# A nanobody against the UPF0235 protein F2940_03195

The starting design is a 117-residue nanobody (VHH) that uses CDR2, CDR3 and its framework to sit against F2940_03195, a UPF0235 protein from an Actinomycetota bacterium. Every structure and effect described here is a prediction, with no binding measurement behind it.

Target sequence: MNDPHLWWEGTATGMNLFVRVVPGAKKSEIAAITAEYVRIRLHAQAVEGQANAELLRFIAQWCNVRKSAVSLVNGEHARLKKVAIDGLYCPPDTTMF

Starting nanobody: QVQLQESGGGLVQAGGSLRLSCAASGSLSRFVAMGWYRQAPGKQRELVAVIMDRLKLYADSVKGRFTISRDNAKNTVYLQMDSLRPEDTAVYYCNAIDRRRPEVQYWGQGTQVTVSS

The predicted pose of the binder on its target:
Amino acid sequence: MNDPHLWWEGTATGMNLFVRVVPGAKKSEIAAITAEYVRIRLHAQAVEGQANAELLRFIAQWCNVRKSAVSLVNGEHARLKKVAIDGLYCPPDTTMF
Amino acid sequence: QVQLQESGGGLVQAGGSLRLSCAASGSLSRFVAMGWYRQAPGKQRELVAVIMDRLKLYADSVKGRFTISRDNAKNTVYLQMDSLRPEDTAVYYCNAIDRRRPEVQYWGQGTQVTVSS
């Protein structure tokens, strides 16, 4: 069904990120960037709604966009989540990872 | 018009090596990323390797065996494939993502790699 994806993809209105989440961390941070996803540790309990809310807030901060520009496209209950970022067409500088 | 042309595929015994080339019709600076995908019969196409500026990323199945690189002067991206296994048998496709319009992707025609036991 789906074409393979890089950890990000461009869209007509911005971009999508493919993310794996590890809740329960002391701080929210990018743990790794792999070919197919970004692994993010979240400072949030392993309660689905709390983790999703913190994920979107962290991504907005990382990408330097307003919170309203970031939304969960799918994967609300899944290990791999797809997150849309409106108005940002390329990922932030990743040369440090 | 952007064109990508793969070469370097062929038949090789397991444990052998091949180097794939992907020549672009223009400057690689046009692209924010370039990479290689592969598709075996009856399977979905999968990402093999991607290069973005200095960042090189690989699928877990090829890490340590494959190396992506590029030569900006020749407008060419390479995939060095070492320690080849029969499961690496596939059609390999070059891919590039437009820098100005990242929703736009370009694909080559593909080159067959066959690894015999």
């Amino acid at each position: 069904m789906n074409d393979p994806h890089l950890w990000w993809e461009g869209t007509a209105t911005g971009m999508n990120l493919f993310v794996r989440v590890v809740p329960g961390a002391k701080k929210s941070e990018i743990a790794a960037i792999t070919a197919e996803y970004v692994r993010i540790r979240l400072h949030a309990q392993a309660v689905e709604g709390q983790a999703n809310a913190e994920l979107l807030r962290f991504i907005a901060q990382w990408c330097n966009v307003r919170k309203s520009a970031v939304s969960l496209v799918n994967g609300e209950h899944a290990r791999l989540k797809k997150v849309a970022i409106d108005g940002l067409y390329c990922p932030p500088d990743t040369t440090m990872f | 018009q952007v064109q990508l042309q793969e070469s370097g595929g062929g038949l090789v015994q397991a444990g052998g090596s091949l180097r794939l080339s992907c020549a672009a019709s223009g400057s690689l600076s046009r692209f924010v990323a370039m990479g290689w995908y592969r598709q075996a019969p009856g399977k979905q196409r999968e990402l093999v390797a991607v290069i973005m500026d200095r960042l090189k990323l690989y699928a877990d199945s090829v890490k340590g065996r494959f190396t992506i690189s590029r030569d900006n002067a020749k407008n060419t991206v390479y995939l060095q494939m070492d320690s080849l296994r029969p499961e690496d048998t596939a059609v390999y496709y070059c891919n590039a993502i437009d820098r100005r319009r990242p929703e736009v992707q370009y694909w080559g025609q593909g080159t067959q790699v066959t690894v015999s036991s």

Numbering is sequential along each chain and follows no antibody scheme. In the framework, binder Tyr37 and Arg45 rest against target Pro4, while Leu47 meets target Leu6 and Ala35. In CDR2, Val50 touches target Leu6, Met52 touches Trp8 and Pro91, and Leu57 lies along Ile33, Thr34 and Ala35. Target Trp8 also meets Val32 of CDR1 and Pro102 of CDR3. Pro102 reaches target Tyr89 as well, and its neighbour Glu103 sits against target Thr11.

Each trial makes one mutation in the working design, meaning the best design so far, and is judged against it.

## CDR2, facing target Ala35 and Thr95

The first trial is Arg54→Lys, in CDR2, where the arginine only grazes target Thr95. Per the model, binding moves neither up nor down. Lysine keeps the positive charge and the same glancing contact, so the interface probably has little use for arginine's guanidinium group. Arg54 stays.

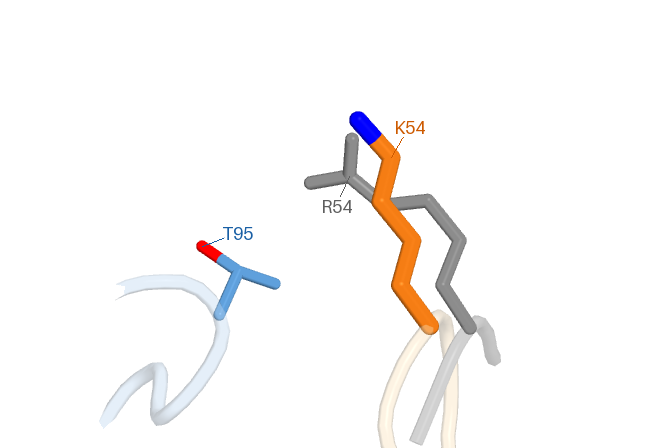
Arg54→Lys beside target Thr95, with the old side chain gray, the new one orange and target residues blue, as in all the close-ups. Only one of the repeated predictions is pictured each time, with dashes for its possible hydrogen bonds; a bond that most other predictions lack is treated as absent in the text.

Tyr58→Phe removes the hydroxyl from a CDR2 residue that just brushes target Ala35. It is expected to leave binding about as it is. The phenylalanine brushes Ala35 too, which suggests the hydroxyl contributes little, and the tyrosine is kept.

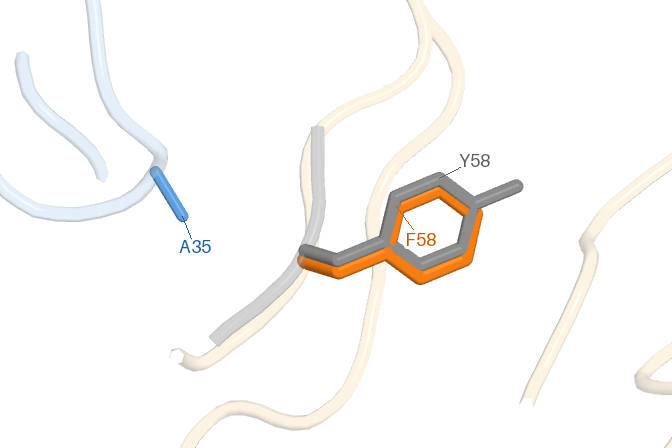
Tyr58→Phe, shown with target Ala35.

Leu57→Phe changes the CDR2 side chain lying along target Ile33, Thr34 and Ala35. The predicted binding call is a gain, and Phe57 enters the working design. The ring keeps Ile33 and Ala35 and trades Thr34 for target Trp7, while binder Leu55 now settles against target Thr94 and Thr95. A larger, flat hydrophobic group seems to suit this nonpolar patch, reaching a tryptophan that leucine misses. The new Leu55 contacts may add to the effect.

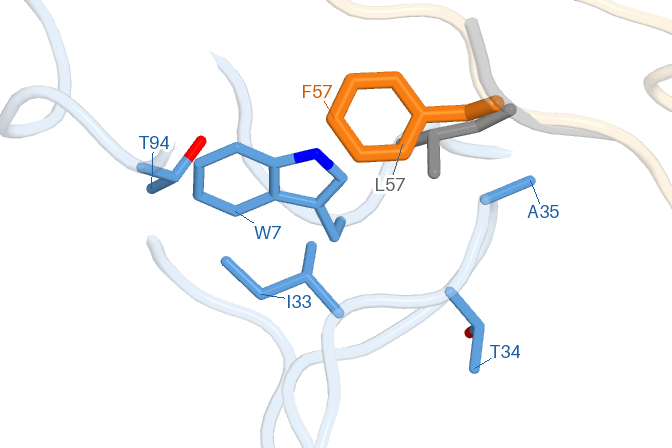
Leu57→Phe among target Trp7, Ile33, Thr34, Ala35 and Thr94.

## CDR1 and CDR3, around the target's Trp8 strand

Val32→Phe enlarges the CDR1 residue that rests on target Trp8. Carrying it, the nanobody is probably a far weaker binder than the working design. The model cannot place this variant reliably, so there are no new contacts to read. A plausible explanation is that valine already fills the space beside Trp8 and a ring crowds it. Val32 remains.

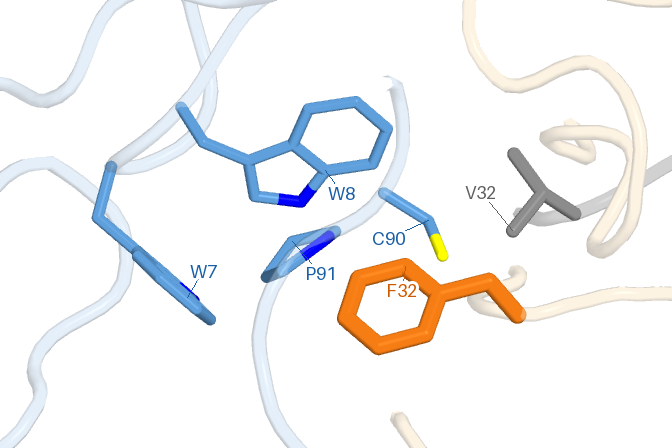
Val32→Phe with target Trp7, Trp8, Cys90 and Pro91.

Glu103→Tyr replaces the CDR3 glutamate that lies against target Thr11. The computed result for binding is a loss relative to the working design. Tyrosine keeps Thr11 and also reaches target Ala12, so the contacts do not explain the drop. A flexible, charged side chain may simply suit this loop better than a rigid ring. The glutamate stays.

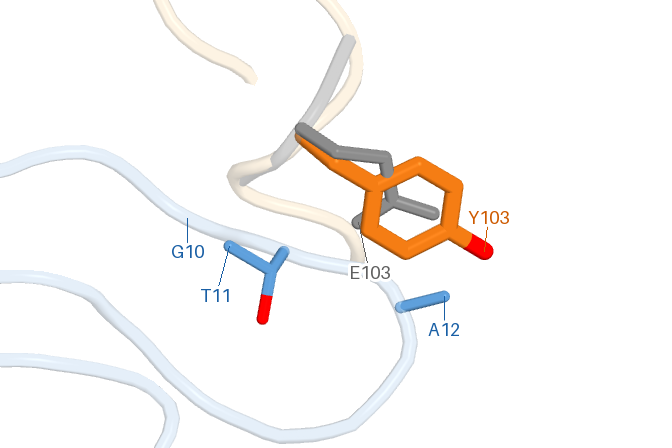
Glu103→Tyr next to target Gly10, Thr11 and Ala12.

## CDR2, facing target Ile33 to Ala35

Tyr58→Phe comes up again, now with Phe57 next door and the tyrosine still only skimming target Ala35. Modelled binding again holds roughly level. The light contact is unchanged, so the hydroxyl looks dispensable in either background. The mutation is not carried forward.

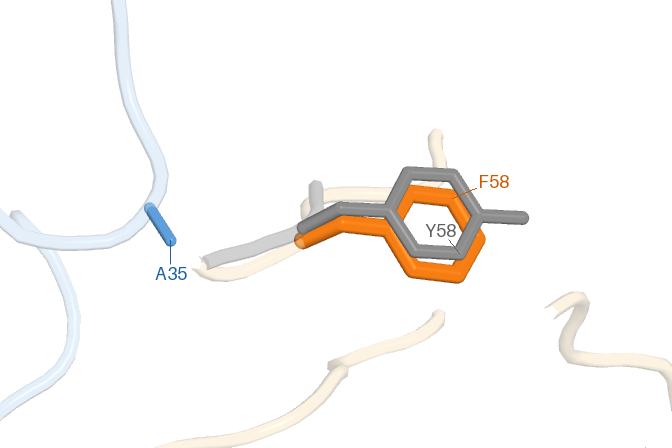
Tyr58→Phe in the Phe57 background, with target Ala35.

Tyr58→Pro swaps that same lightly touching tyrosine for a residue that constrains the backbone. It is expected to improve binding, and Pro58 joins Phe57 in the working design. Proline still only grazes target Ala35, and binder Met52 loses its contact with target Pro91, so added packing does not account for the gain. One possibility is that proline holds this end of CDR2 in a shape that presents Phe57 well.

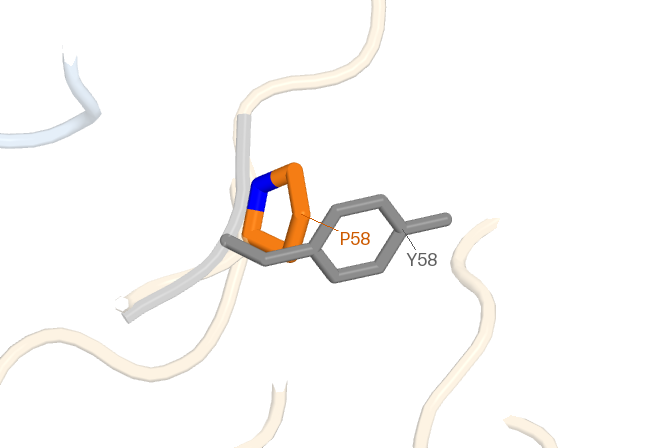
Tyr58→Pro, with no target residue close enough to be drawn.

Phe57→Glu puts a carboxylate where the ring meets target Trp7, Ile33 and Ala35. The predicted call is a large loss, and no dependable complex emerges. Burying a charge against these nonpolar residues would mean stripping away its water with little in return, on top of losing the ring's packing. Phe57 is kept.

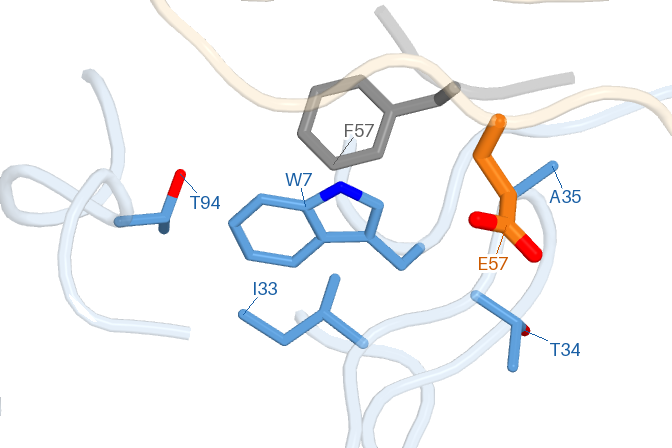
Phe57→Glu with target Trp7, Ile33, Thr34, Ala35 and Thr94.

## The spaces beside target Trp7 and Trp8

Pro102→Gly removes the CDR3 side chain that sits against target Trp8 and Tyr89. With glycine here, the nanobody is probably a weaker binder than the working design. The residue loses Trp8 and makes only faint contact with target Gly10 and Tyr89. It likely leaves a gap and loosens the loop, and the mutation is dropped.

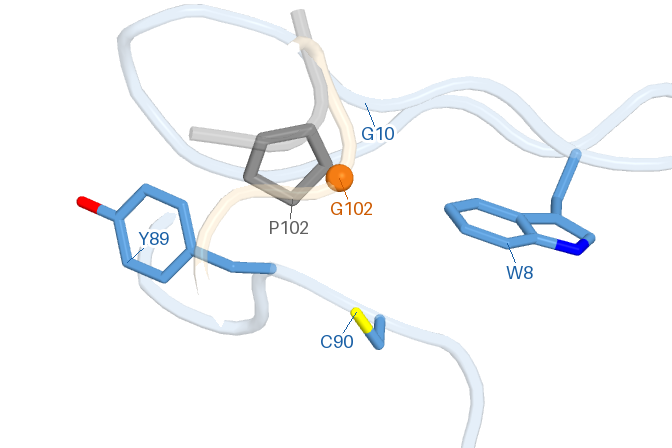
Pro102→Gly among target Trp8, Gly10, Tyr89 and Cys90.

Phe57→Val shrinks the CDR2 residue covering target Trp7, Ile33 and Ala35 while keeping it hydrophobic. Computed binding falls far below that of the working design. Valine touches Thr34 and Ala35 but misses Trp7 and Ile33, and binder Leu55 loses target Thr95. Binder Met52 regains target Pro91 and binder Ile97 meets target Trp8, but binder Asp53 ends up near target Asp93, a pairing of like charges. Being hydrophobic is apparently not enough at 57 without the reach to cover the patch, and the phenylalanine stays.

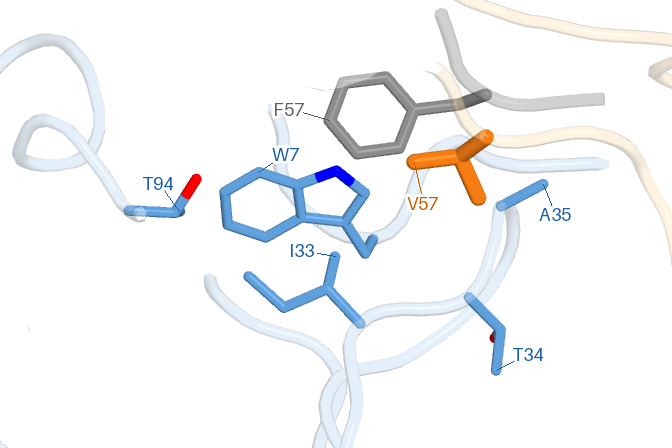
Phe57→Val with target Trp7, Ile33, Thr34, Ala35 and Thr94.

Phe57→Asp offers a short acidic side chain in place of the ring on target Trp7, Ile33 and Ala35. Per the model, binding moves sharply downward, and the variant has no trustworthy placement. Aspartate probably combines valine's lack of reach with glutamate's unwelcome charge. It is not adopted.

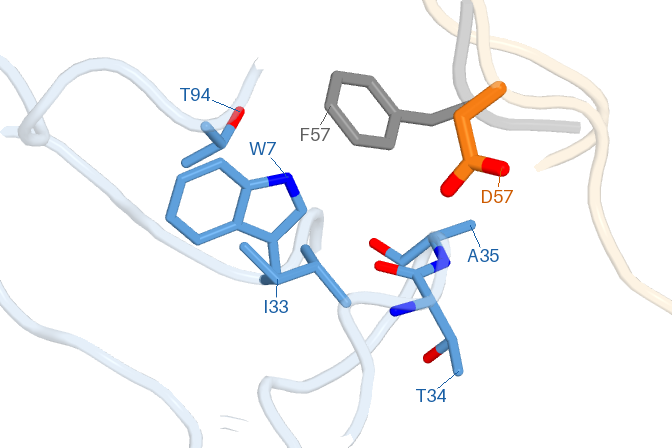
Phe57→Asp laid onto the earlier design's pose, with target Trp7, Ile33, Thr34, Ala35 and Thr94.

Back in CDR3, Pro102→Tyr exchanges the compact residue touching target Trp8 and Tyr89 for a large aromatic one. This is expected to weaken binding greatly. The model settles on no convincing arrangement, perhaps because a site that accommodates proline has too little room for a phenol ring. Pro102 stays.

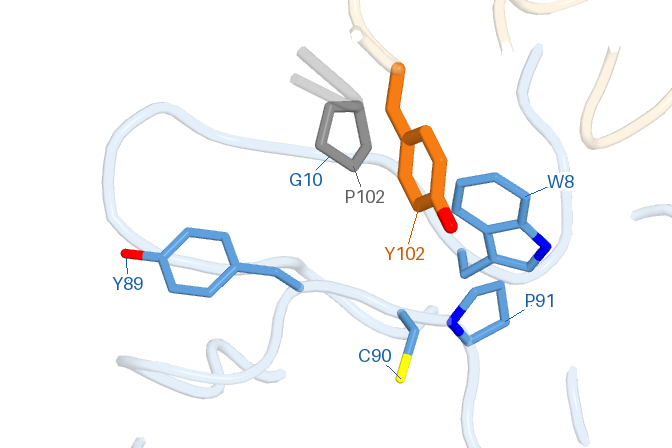
Pro102→Tyr with target Trp8, Gly10, Tyr89, Cys90 and Pro91.

Pro102→Phe replaces the same proline, against target Trp8 and Tyr89, with a ring that lacks the hydroxyl. The predicted call is again a large loss, and the mutation is set aside. This time there are contacts to inspect: the ring touches target Trp8, Gly10, Met15, Tyr89, Cys90 and Pro91. Binder Val32 and Met52 also pick up target Pro91, and binder Leu47 regains target Ala35, a contact that had lapsed along the way. On contacts alone this would look attractive. Since both aromatics fare badly, the likelier reading is that their bulk strains the fit.

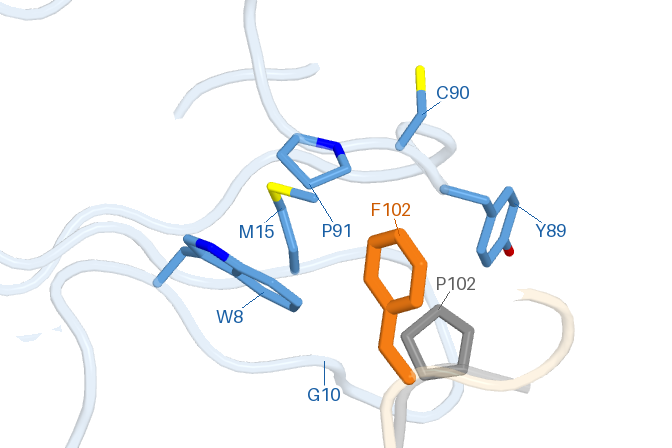
Pro102→Phe among target Trp8, Gly10, Met15, Tyr89, Cys90 and Pro91.

## Binder positions 57 and 58

Pro58→Val changes the CDR2 proline that skims target Ala35. The valine variant is probably a weaker binder than the working design. It skims Ala35 just as proline does, while binder Leu47 gains target Ala35 and binder Met52 gains target Pro91, none of which explains a loss. Tyrosine, phenylalanine, proline and valine all touch the target lightly here, so proline's advantage more likely comes from its backbone geometry. Pro58 is retained.

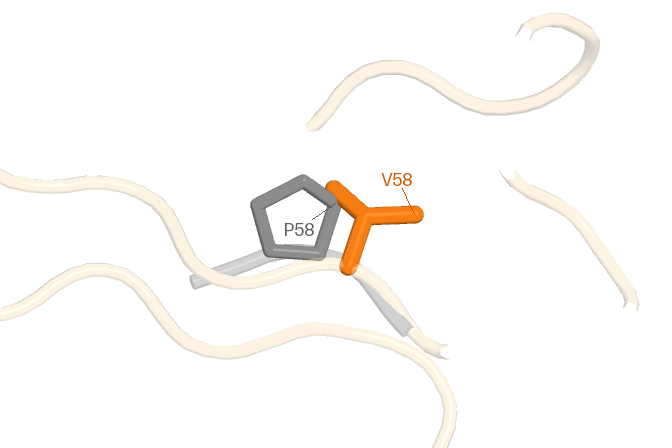
Pro58→Val, with no target residue near enough to be drawn.

Phe57→Ala cuts the side chain on target Trp7, Ile33 and Ala35 back to a methyl group. The computed result is a large loss relative to the working design, with no reliable binding geometry. Alanine brings neither charge nor bulk, so the simplest inference is that the ring's packing matters in its own right. Phe57 stays.

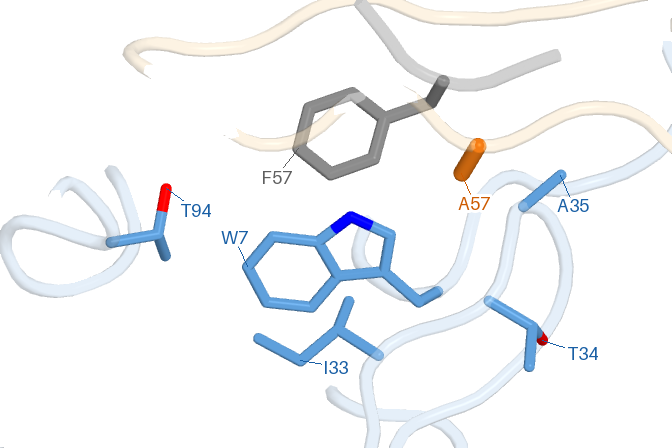
Phe57→Ala with target Trp7, Ile33, Thr34, Ala35 and Thr94.

## CDR3, between target Thr11 and Tyr89

Pro102→Thr puts a small polar residue where proline meets target Trp8 and Tyr89. Per the model, binding moves upward, and Thr102 is added to the working design. Threonine keeps both partners and forms a hydrogen bond to the backbone of Tyr89, while binder Leu47 comes to rest against target Ala35 and Glu36. Threonine is close to proline in size but can donate hydrogen bonds, which proline cannot. That likely lets it fill the same space and satisfy a backbone group as well.

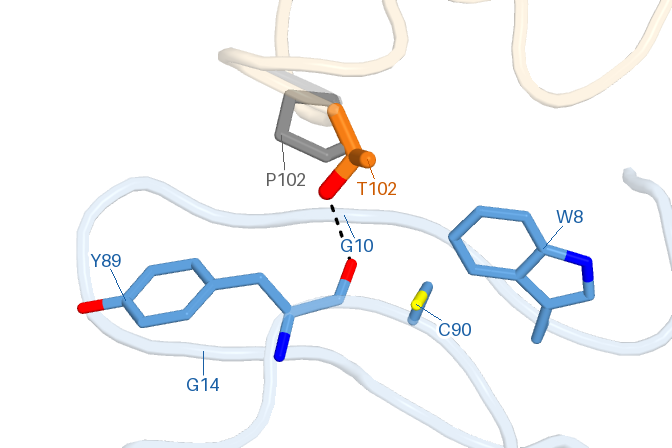
Pro102→Thr among target Trp8, Gly10, Gly14, Tyr89 and Cys90.

Glu103→Gly removes the CDR3 side chain lying against target Thr11. It is expected to weaken binding severely, and the model finds no credible way to seat the variant. Losing the Thr11 contact and making the loop more flexible could both contribute. That would fit the milder drop with tyrosine, which keeps the contact. Glu103 remains.

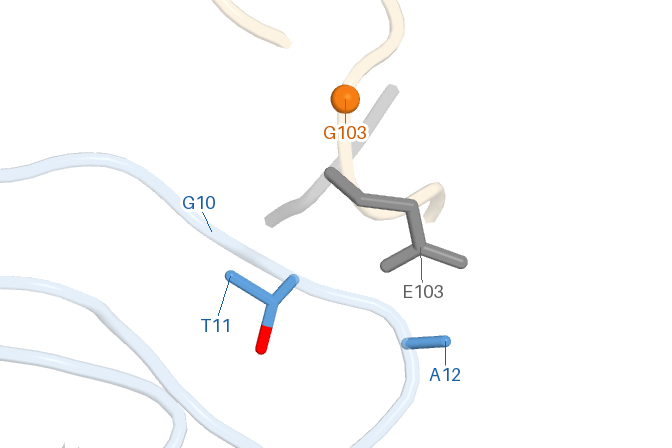
Glu103→Gly next to target Gly10, Thr11 and Ala12.

Thr102→Lys replaces the residue that touches target Trp8 and Tyr89 and hydrogen-bonds to the Tyr89 backbone. The predicted call is a large loss, with the position of the binder left uncertain. Lysine can donate hydrogen bonds too, but its long, charged side chain is probably a poor match for a tight space beside aromatic residues. Thr102 is kept.

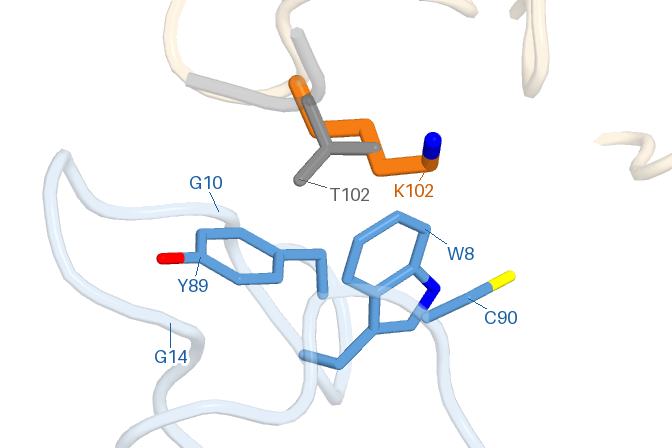
Thr102→Lys with target Trp8, Gly10, Gly14, Tyr89 and Cys90.

## What this target wants from a binder

The best design overall carries Leu57→Phe + Tyr58→Pro + Pro102→Thr. It is predicted to bind far better than the starting nanobody, and its interface is modelled with confidence.

Final nanobody: QVQLQESGGGLVQAGGSLRLSCAASGSLSRFVAMGWYRQAPGKQRELVAVIMDRLKFPADSVKGRFTISRDNAKNTVYLQMDSLRPEDTAVYYCNAIDRRRTEVQYWGQGTQVTVSS

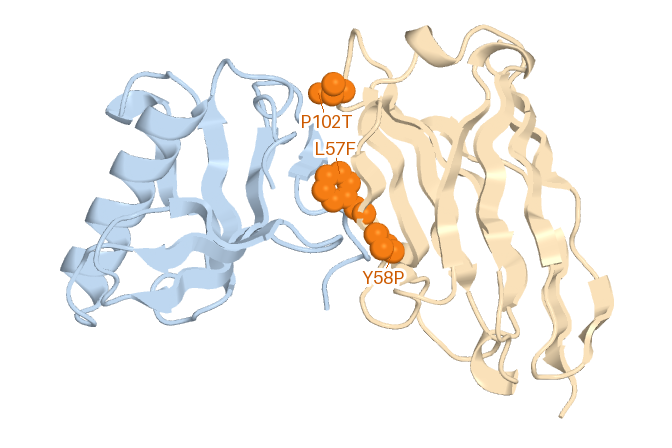
The whole final complex, with the target pale blue, the binder pale orange and the side chains that differ from the start as orange spheres.

The predictions favor a large hydrophobic side chain at binder position 57 to cover target Trp7, Ile33 and Ala35. Phenylalanine does best of those tried, ahead of leucine, while small or acidic residues fare very badly. Next door at 58 they favor proline, probably for its effect on the backbone.

Around target Trp8, which meets binder Val32, Met52, Ile97 and Thr102, they favor a close fit. Position 32 does better with valine than with phenylalanine. Position 102 wants a compact side chain, preferably one like threonine that can hydrogen-bond to the target's Tyr89 backbone. At 103, glutamate against target Thr11 is preferred to both tyrosine and glycine.

The rest of the modelled interface has binder Tyr37 and Arg45 on target Pro4, Val50 on Leu6, Leu47 on Ala35 and Glu36, and Leu55 on Thr94 and Thr95. These positions were not varied, so their preferences are unknown.

The changes the predictions argue against are shrinking or acidifying position 57, adding aromatic bulk at 32, 102 or 103, placing lysine at 102, and putting glycine at 102 or 103. Extra contacts alone are a poor guide on this target, since several variants gain them and are still predicted to bind more weakly.